# Fitting an antibody Fv to an integration host factor-like domain

This site asks a binder to cover nonpolar side chains while accommodating the amides and charges among them. Burying hydrocarbon generally pays, but a polar group that loses its water needs a new partner. The target is an integration host factor-like helix-two turn-helix domain-containing protein from Eggerthellaceae, possibly one domain of it.

Target sequence: MIPTLTTEQRRENLEKAKAARQRRAAILKGVADGSYTVPDVLNMAFTDDAVSRMKVFTLIKAAPGYGFARTQQTMRKLHISESRRLRGLGANQRAALVELFGGAR

Starting Fv: VH: EVQLVQSGAEVKKPGESLKISCKASGYTSTMYFIGWVRQMPGKGLEWMGIILIGNGNTRYSPSFQGQVTISADKSISTAYLQWSSLKASDTAMYYCARAAVTLGAFDYWGQGTLVTVSS VL: DIQMTQSPSSLSASVGDRVTITCQASQDDEYKYNWYQQKPGKAPKLLIYDASNLHTGVPSRFSGSGSGTDFTLTISSLQPEDIATYYCQQGRIGTSWTFGQGTKVEIK

Structure prediction before any mutation:
Amino acid sequence: MIPTLTTEQRRENLEKAKAARQRRAAILKGVADGSYTVPDVLNMAFTDDAVSRMKVFTLIKAAPGYGFARTQQTMRKLHISESRRLRGLGANQRAALVELFGGAR
Amino acid sequence: EVQLVQSGAEVKKPGESLKISCKASGYTSTMYFIGWVRQMPGKGLEWMGIILIGNGNTRYSPSFQGQVTISADKSISTAYLQWSSLKASDTAMYYCARAAVTLGAFDYWGQGTLVTVSS
Amino acid sequence: DIQMTQSPSSLSASVGDRVTITCQASQDDEYKYNWYQQKPGKAPKLLIYDASNLHTGVPSRFSGSGSGTDFTLTISSLQPEDIATYYCQQGRIGTSWTFGQGTKVEIK
Repeated sequence: MIPTLTTEQRRENLEKAKAARQRRAAILKGVADGSYTVPDVLNMAFTDDAVSRMKVFTLIKAAPGYGFARTQQTMRKLHISESRRLRGLGANQRAALVELFGGAR
Repeated sequence: EVQLVQSGAEVKKPGESLKISCKASGYTSTMYFIGWVRQMPGKGLEWMGIILIGNGNTRYSPSFQGQVTISADKSISTAYLQWSSLKASDTAMYYCARAAVTLGAFDYWGQGTLVTVSS
Repeated sequence: DIQMTQSPSSLSASVGDRVTITCQASQDDEYKYNWYQQKPGKAPKLLIYDASNLHTGVPSRFSGSGSGTDFTLTISSLQPEDIATYYCQQGRIGTSWTFGQGTKVEIK
């Protein structure tokens, strides 16, 4: 027997997706205004599924002083694919991000 | 030099409350969570949850959500695991372990706290 | 939720044998897996993190490999002190920290 999603279940899923996008947008605003560092966001990703799905490119680009070109150059230096999400980072890549952005507060 | 020192063994009765502790030392704690892991007698390891001591951000395993409370006291670098009403099935070894954000792994472990719940 | 299946659940091998333990996840969710050793009566110790990185102080006979849903721990030449239970673990940002059920390794 294949379970079927009810109308209520479909509505709940859409609201979860919307909340996740809003959560990521709020965090990115905090990165842009200096409320959060990149390492802070890496910590948040350990307890927050919405944050864990954030693209690394989007996170770095939100940091003060980072535009598209600088972000792209940084991703290349760190050997991080432009499609990579936070949850997909390897240990060496996480360490490199902490080193590059650590102490910025 | 990294040390996780857990509180001593406990013998309790069903229905009693309990709070056990894990004191962390020997490192600067900006990128490290503390996780709690249960091991029932003769069984495998089960993660219960993680907490960042510095701000209290916590994530529970779905299996333990609502059954235990994980908390921290930043001023003494200590994490806690707490039951409001113990059951005989809570008899187990409980480990704390440091979850390094950069490694994505539990890199140092406490010695364990044996909790025995029996009439 | 991701489920992990370790194989085998137990094994017995001779000193010097190559031992292979596998861990299979129910889906590929970009996970990198960790390996732990637990000797009888002791707390677990980290062996391998991020699928293939050897933790400090771990003997070089231990190695890890794999990606996607399939991960492997290898002991190239089994030693008497390697009698233990070995656990794989999902150890990624923003998900669970679930352990596999364990593999008990004994010497024949």

All structures and binding effects here are predicted rather than measured, and may be mistaken. H: and L: mark the binder's heavy and light chains, numbered sequentially along each, and unprefixed residues belong to the target. Each mutant is made from, and compared with, the baseline, the best design so far.

## N to D at position L:53

This mutant is predicted to be a weaker binder than the baseline. In CDR-L2, L:N53 only grazes A91, and L:D53 grazes N92 instead. Such faint contacts explain little, though the new charge gains no salt bridge.

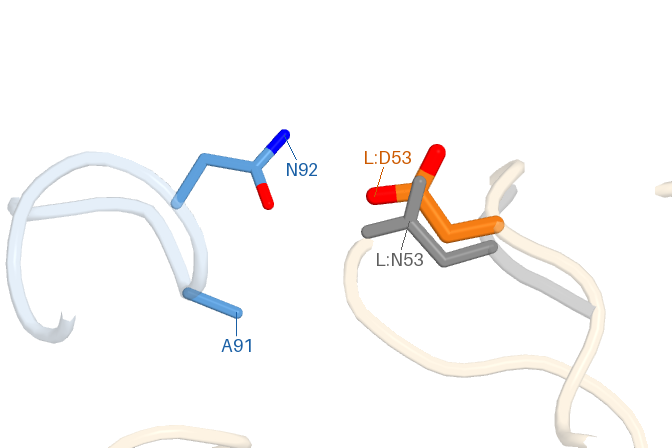
N to D at L:53 near A91 and N92, with the old side chain gray, the new one orange and target residues blue. Each close-up shows one of several predicted models, with close polar atoms joined by dashes; the text counts only contacts that most of the models share.

## V to D at position H:101

For this substitution, the computed verdict is strongly unfavorable. H:V101 in CDR-H3 packs against F46 and makes a backbone hydrogen bond to R94. The mutant has no reliable pose, plausibly because a carboxylate is costly to bury against an aromatic ring.

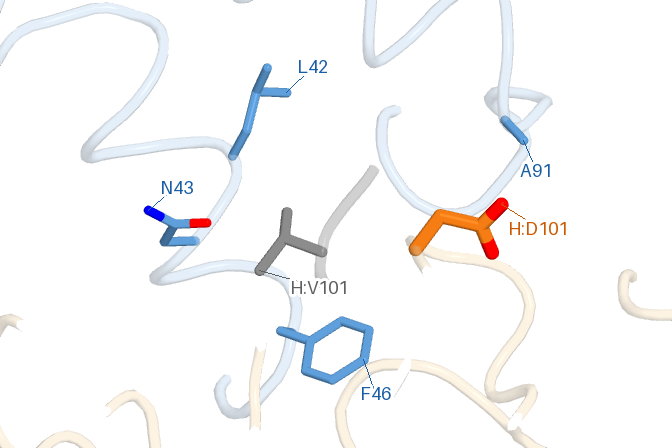
V to D at H:101, with L42, N43, F46 and A91.

## R to T at position H:59 and G to Y at position L:94

Together, these likely make the Fv a far looser binder. H:R59 in CDR-H2 lies against T47 and pairs with D49, while L:G94 in CDR-L3 hydrogen-bonds to A45, backbone to backbone. No dependable pose emerges, and either the lost charge or the added bulk could be responsible.

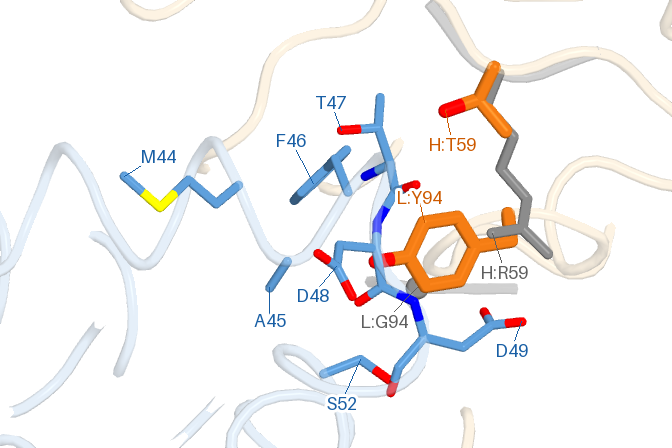
The H:59 R to T and L:94 G to Y mutant laid onto the baseline pose, near A45, F46, T47 and D49.

## T to V at position H:102

With this substitution, the Fv is predicted to grip the target better. Both residues make a backbone hydrogen bond to R94 and pack against A95, although H:F33 loses contact with N43. Swapping a hydroxyl for a methyl keeps the branched shape and probably suits the nonpolar A95. This mutant becomes the baseline.

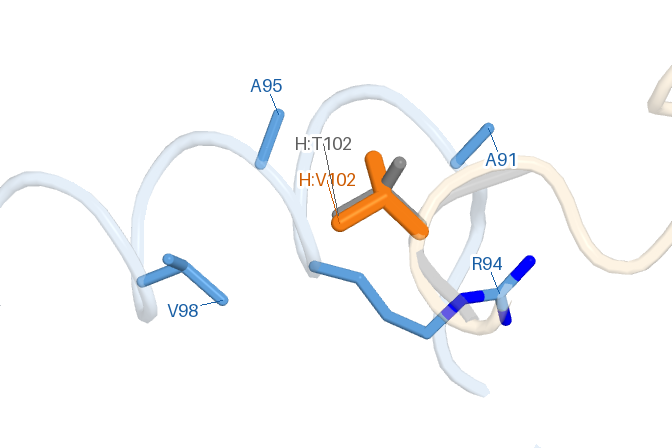
T to V at H:102, with A91, R94, A95 and V98.

## L to Y at position H:52

Given this substitution, the Fv is expected to bind more strongly. H:L52 in CDR-H2 has no persistent target contact, whereas H:Y52 hydrogen-bonds to N43, which loses its bond to the H:T30 backbone. Tyrosine's reach and polar tip may suit this amide. The substitution is carried forward.

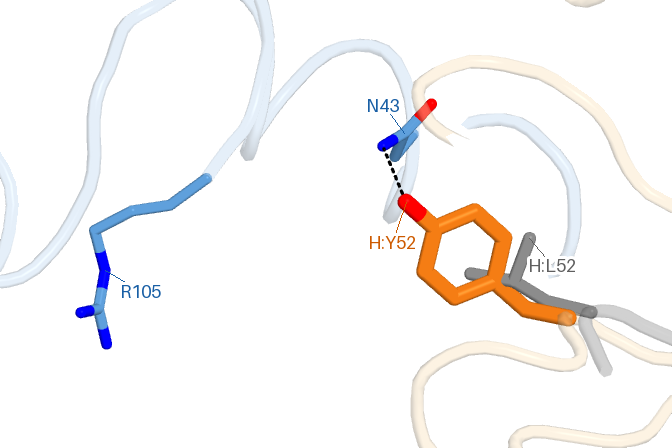
L to Y at H:52, with N43 and R105.

## V to A at position H:101

The alanine mutant is modelled as a much weaker binder. H:V101 now packs against both L42 and F46. Alanine keeps F46 and the backbone bond to R94 but misses L42, suggesting an underfilled patch. Elsewhere, H:M31 leaves P39 and H:F33 regains N43.

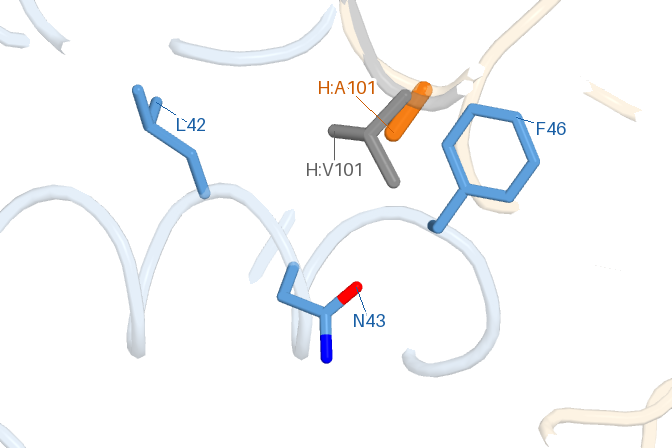
V to A at H:101, with L42, N43 and F46.

## G to R at position H:104

The predicted verdict here is strongly unfavorable. H:G104 in CDR-H3 just brushes R94, and the mutant yields no trustworthy pose. A long cation may be both crowded and repelled beside that arginine.

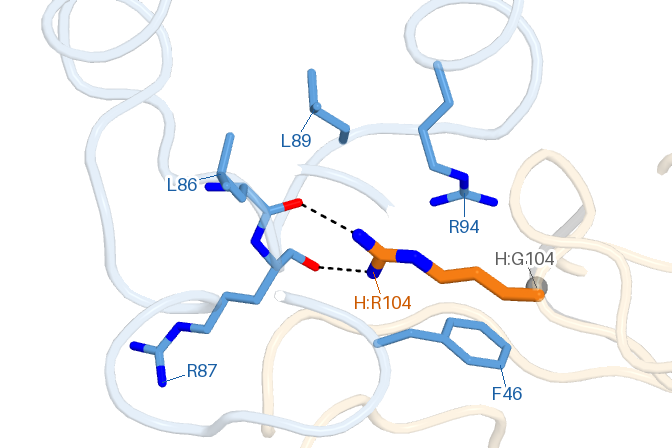
G to R at H:104, with F46, R87 and R94.

## A to S at position H:100 and V to L at position H:101

This pair likely loosens binding. Either residue at H:100 only skims F46. H:L101 keeps valine's contacts and adds N43, which H:T30 and H:F33 also regain, so the contacts do not explain the decline. Neither substitution can be singled out.

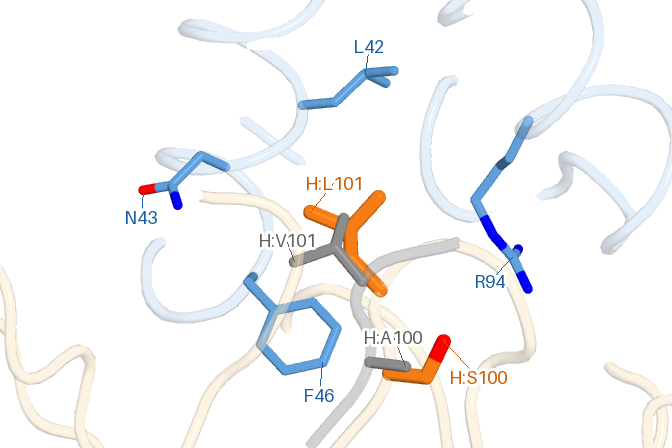
A to S at H:100 and V to L at H:101, with L42, N43, F46 and R94.

## F to L at position H:33

With leucine here, the modelled grip is much worse. H:F33 in CDR-H1 covers F46 and T47, but leucine reaches only F46, and H:I50 loses both. New contacts from H:Y52 to D40 and M44, and from H:V101 to N43, apparently cannot compensate. The broad ring may support the surrounding packing.

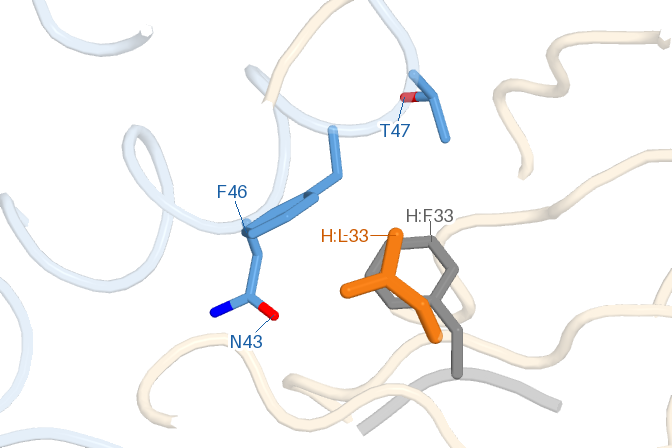
F to L at H:33, with N43, F46 and T47.

## I to V at position L:93

So edited, the Fv is predicted to bind about as strongly as before. L:I93 in CDR-L3 touches A45 and F46, while the shorter valine keeps only F46. The A45 contact seems to contribute little, and the baseline keeps isoleucine.

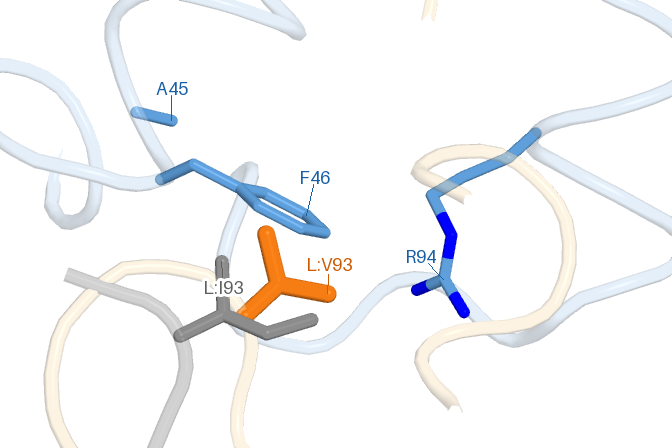
I to V at L:93, with A45, F46 and R94.

## L to F at position H:103 and D to E at position L:50

This double mutant is computed to be a far weaker binder. H:L103 makes a backbone hydrogen bond to R94, while L:D50 in CDR-L2 sits against G90 and A91 and hydrogen-bonds to the A91 backbone. The mutant has no credible pose. Either larger side chain could disturb this close fit.

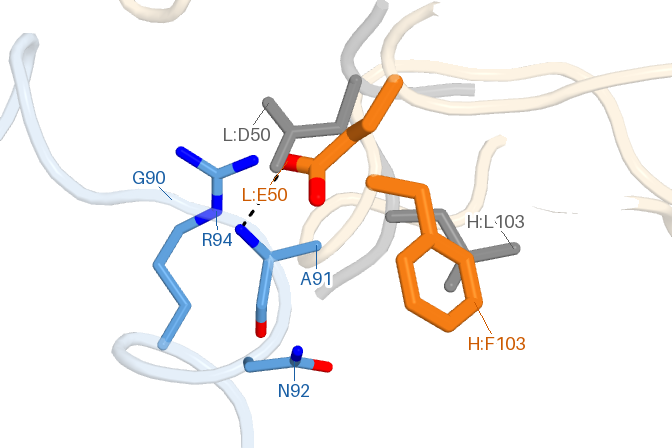
L to F at H:103 and D to E at L:50, with G90, A91, N92 and R94.

## V to T at position H:101

For threonine, the predicted verdict is strongly unfavorable. H:T101 packs against and hydrogen-bonds to N43, giving up L42, F46 and the backbone bond to R94. Since threonine matches valine in shape, polarity is the probable cause.

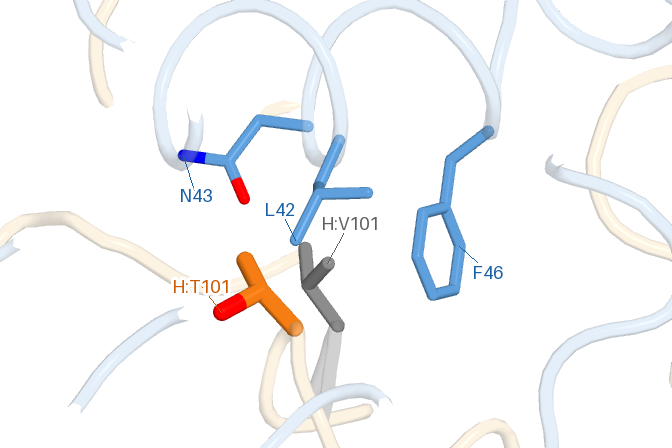
V to T at H:101, with L42, N43 and F46.

## M to N at position H:31

This substitution likely makes binding far looser. H:M31 in CDR-H1 rests against P39 and A104, whereas asparagine holds no lasting contact. It is presumably too short and polar for these nonpolar partners.

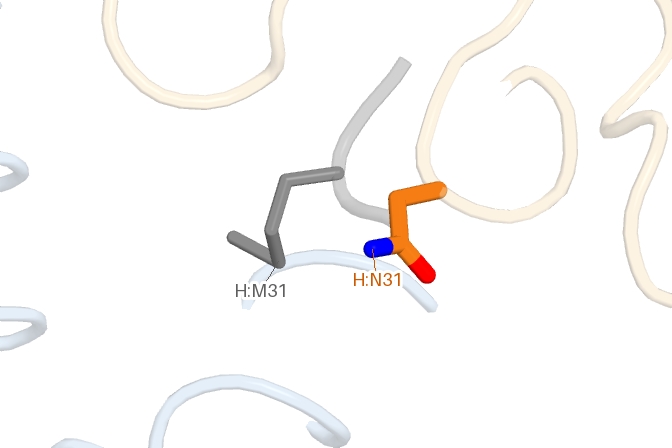
M to N at H:31, with the old binder laid onto the new pose and no target residue close enough to draw.

## G to A at position H:104 and G to I at position L:91

With both substitutions, the predicted grip is better. H:A104 brushes F46 as well as R94, while L:91 in CDR-L3 makes no stable target contact either way. Elsewhere, H:T30 hydrogen-bonds to N43 and the A104 backbone, and H:M31 gains V98. Replacing glycines may steady the loops, but neither substitution can be credited alone. Both enter the baseline.

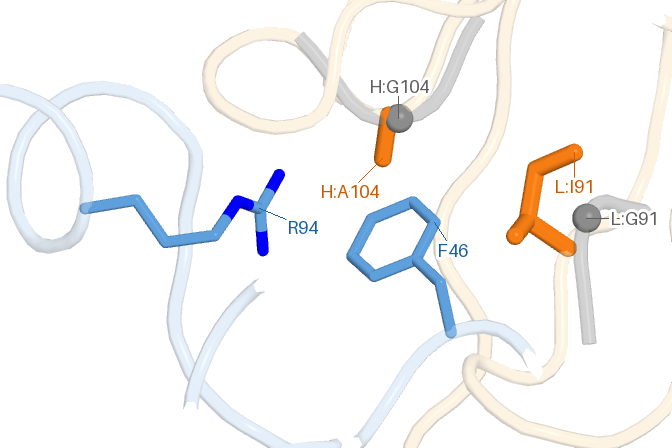
G to A at H:104 and G to I at L:91, with F46 and R94.

## Y to I at position L:49

With this framework substitution, the Fv is expected to bind about as strongly. L:Y49 packs against A91, which isoleucine only grazes, and L:D50 also loses its packing there. That packing appears dispensable, and the baseline stands.

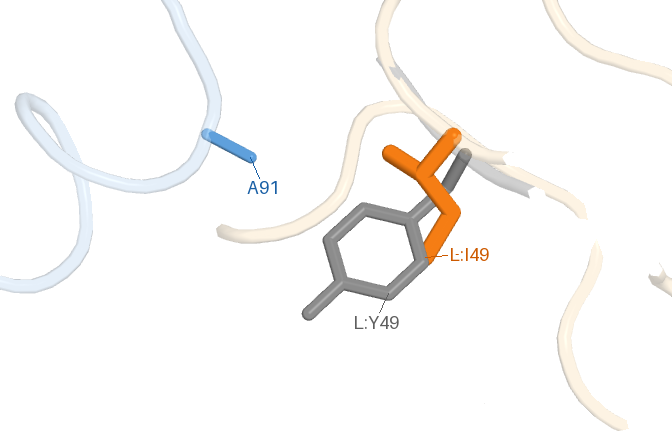
Y to I at L:49, with A91.

## G to E at position L:94

The glutamate mutant is predicted to be a much weaker binder. L:E94 gains a salt bridge to R87 and a hydrogen bond to S52, but loses glycine's backbone bond to A45 and presses against the like-charged D49. H:F33 and H:I50 leave T47, while H:N57 meets it and H:R59 bonds to its backbone and to D49. Repulsion and displaced packing probably outweigh the gains.

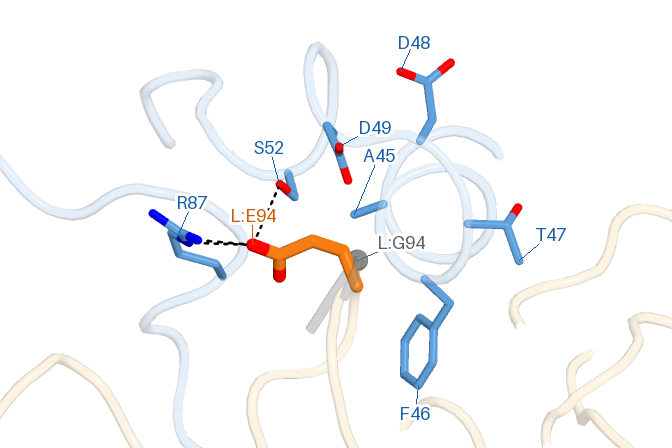
G to E at L:94, with A45, T47, D49, S52 and R87.

## I to V at position L:93 on the updated baseline

The computed verdict is neutral. Here both residues pack against A45, F46 and R87, so isoleucine's extra carbon seems unimportant. The baseline is unchanged.

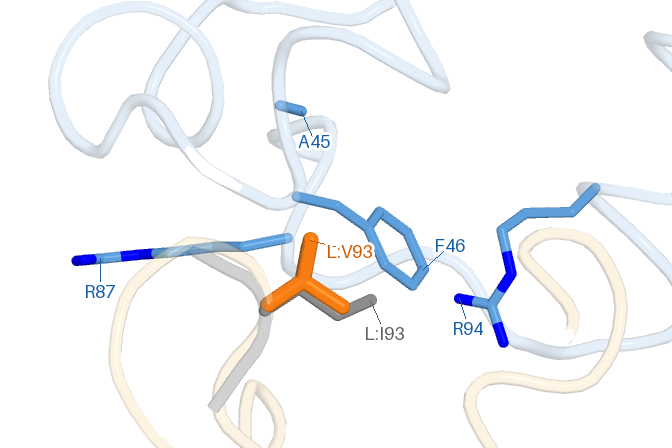
I to V at L:93, with A45, F46, R87 and R94.

## D to P at position L:50

Proline likely makes the Fv a far looser binder. L:D50 lies against G90 and A91 and hydrogen-bonds to the A91 backbone, while the mutant finds no convincing pose. Proline's side chain cannot make that bond and may distort the loop.

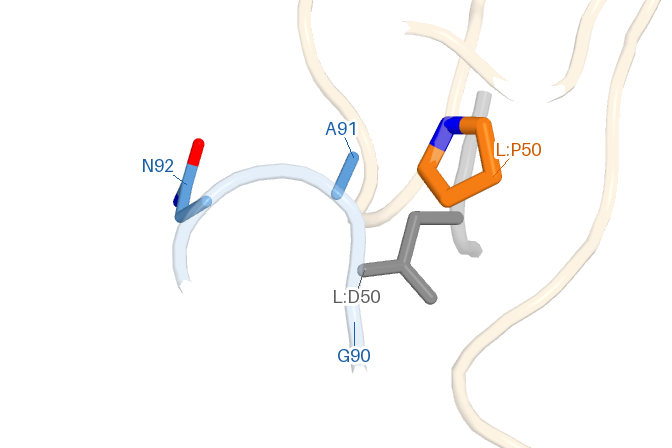
D to P at L:50, with G90, A91 and N92.

## The resulting design

The best design carries L to Y at H:52, T to V at H:102, G to A at H:104 and G to I at L:91. It is predicted to bind far better than the starting Fv, with a confidently modelled interface.

Final Fv: VH: EVQLVQSGAEVKKPGESLKISCKASGYTSTMYFIGWVRQMPGKGLEWMGIIYIGNGNTRYSPSFQGQVTISADKSISTAYLQWSSLKASDTAMYYCARAAVVLAAFDYWGQGTLVTVSS VL: DIQMTQSPSSLSASVGDRVTITCQASQDDEYKYNWYQQKPGKAPKLLIYDASNLHTGVPSRFSGSGSGTDFTLTISSLQPEDIATYYCQQIRIGTSWTFGQGTKVEIK

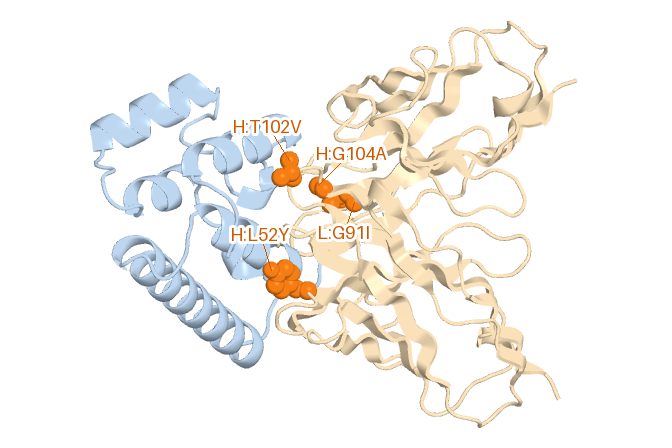
The final complex, with the target pale blue, the binder pale orange and side chains that differ from the start as orange spheres.

## What this target wants

The predictions favor a nonpolar cradle around F46, formed by H:F33, H:I50, H:V101, L:I93 and L:W97. They prefer an aromatic ring at H:33 and valine at H:101, where smaller or polar residues fare badly. They also favor a long nonpolar side chain at H:31, reaching P39, V98 and A104, and valine over threonine at H:102 beside A95. Tyrosine is preferred at H:52, although its bond to N43 does not persist in the final model.

Backbone hydrogen bonds appear worth preserving, from H:101 through H:103 to R94, from L:G94 to A45, and from L:D50 to A91. That argues for glycine at L:94, aspartate at L:50 and a small residue at H:104. At the rim, L:E30 pairs with R85 and R87, though its contribution is untested. L:49 tolerates isoleucine and L:93 valine.

The predictions disfavor charge against F46, arginine at H:104, acids at L:53 or L:94, proline at L:50, and new polar contacts bought at the expense of nonpolar packing.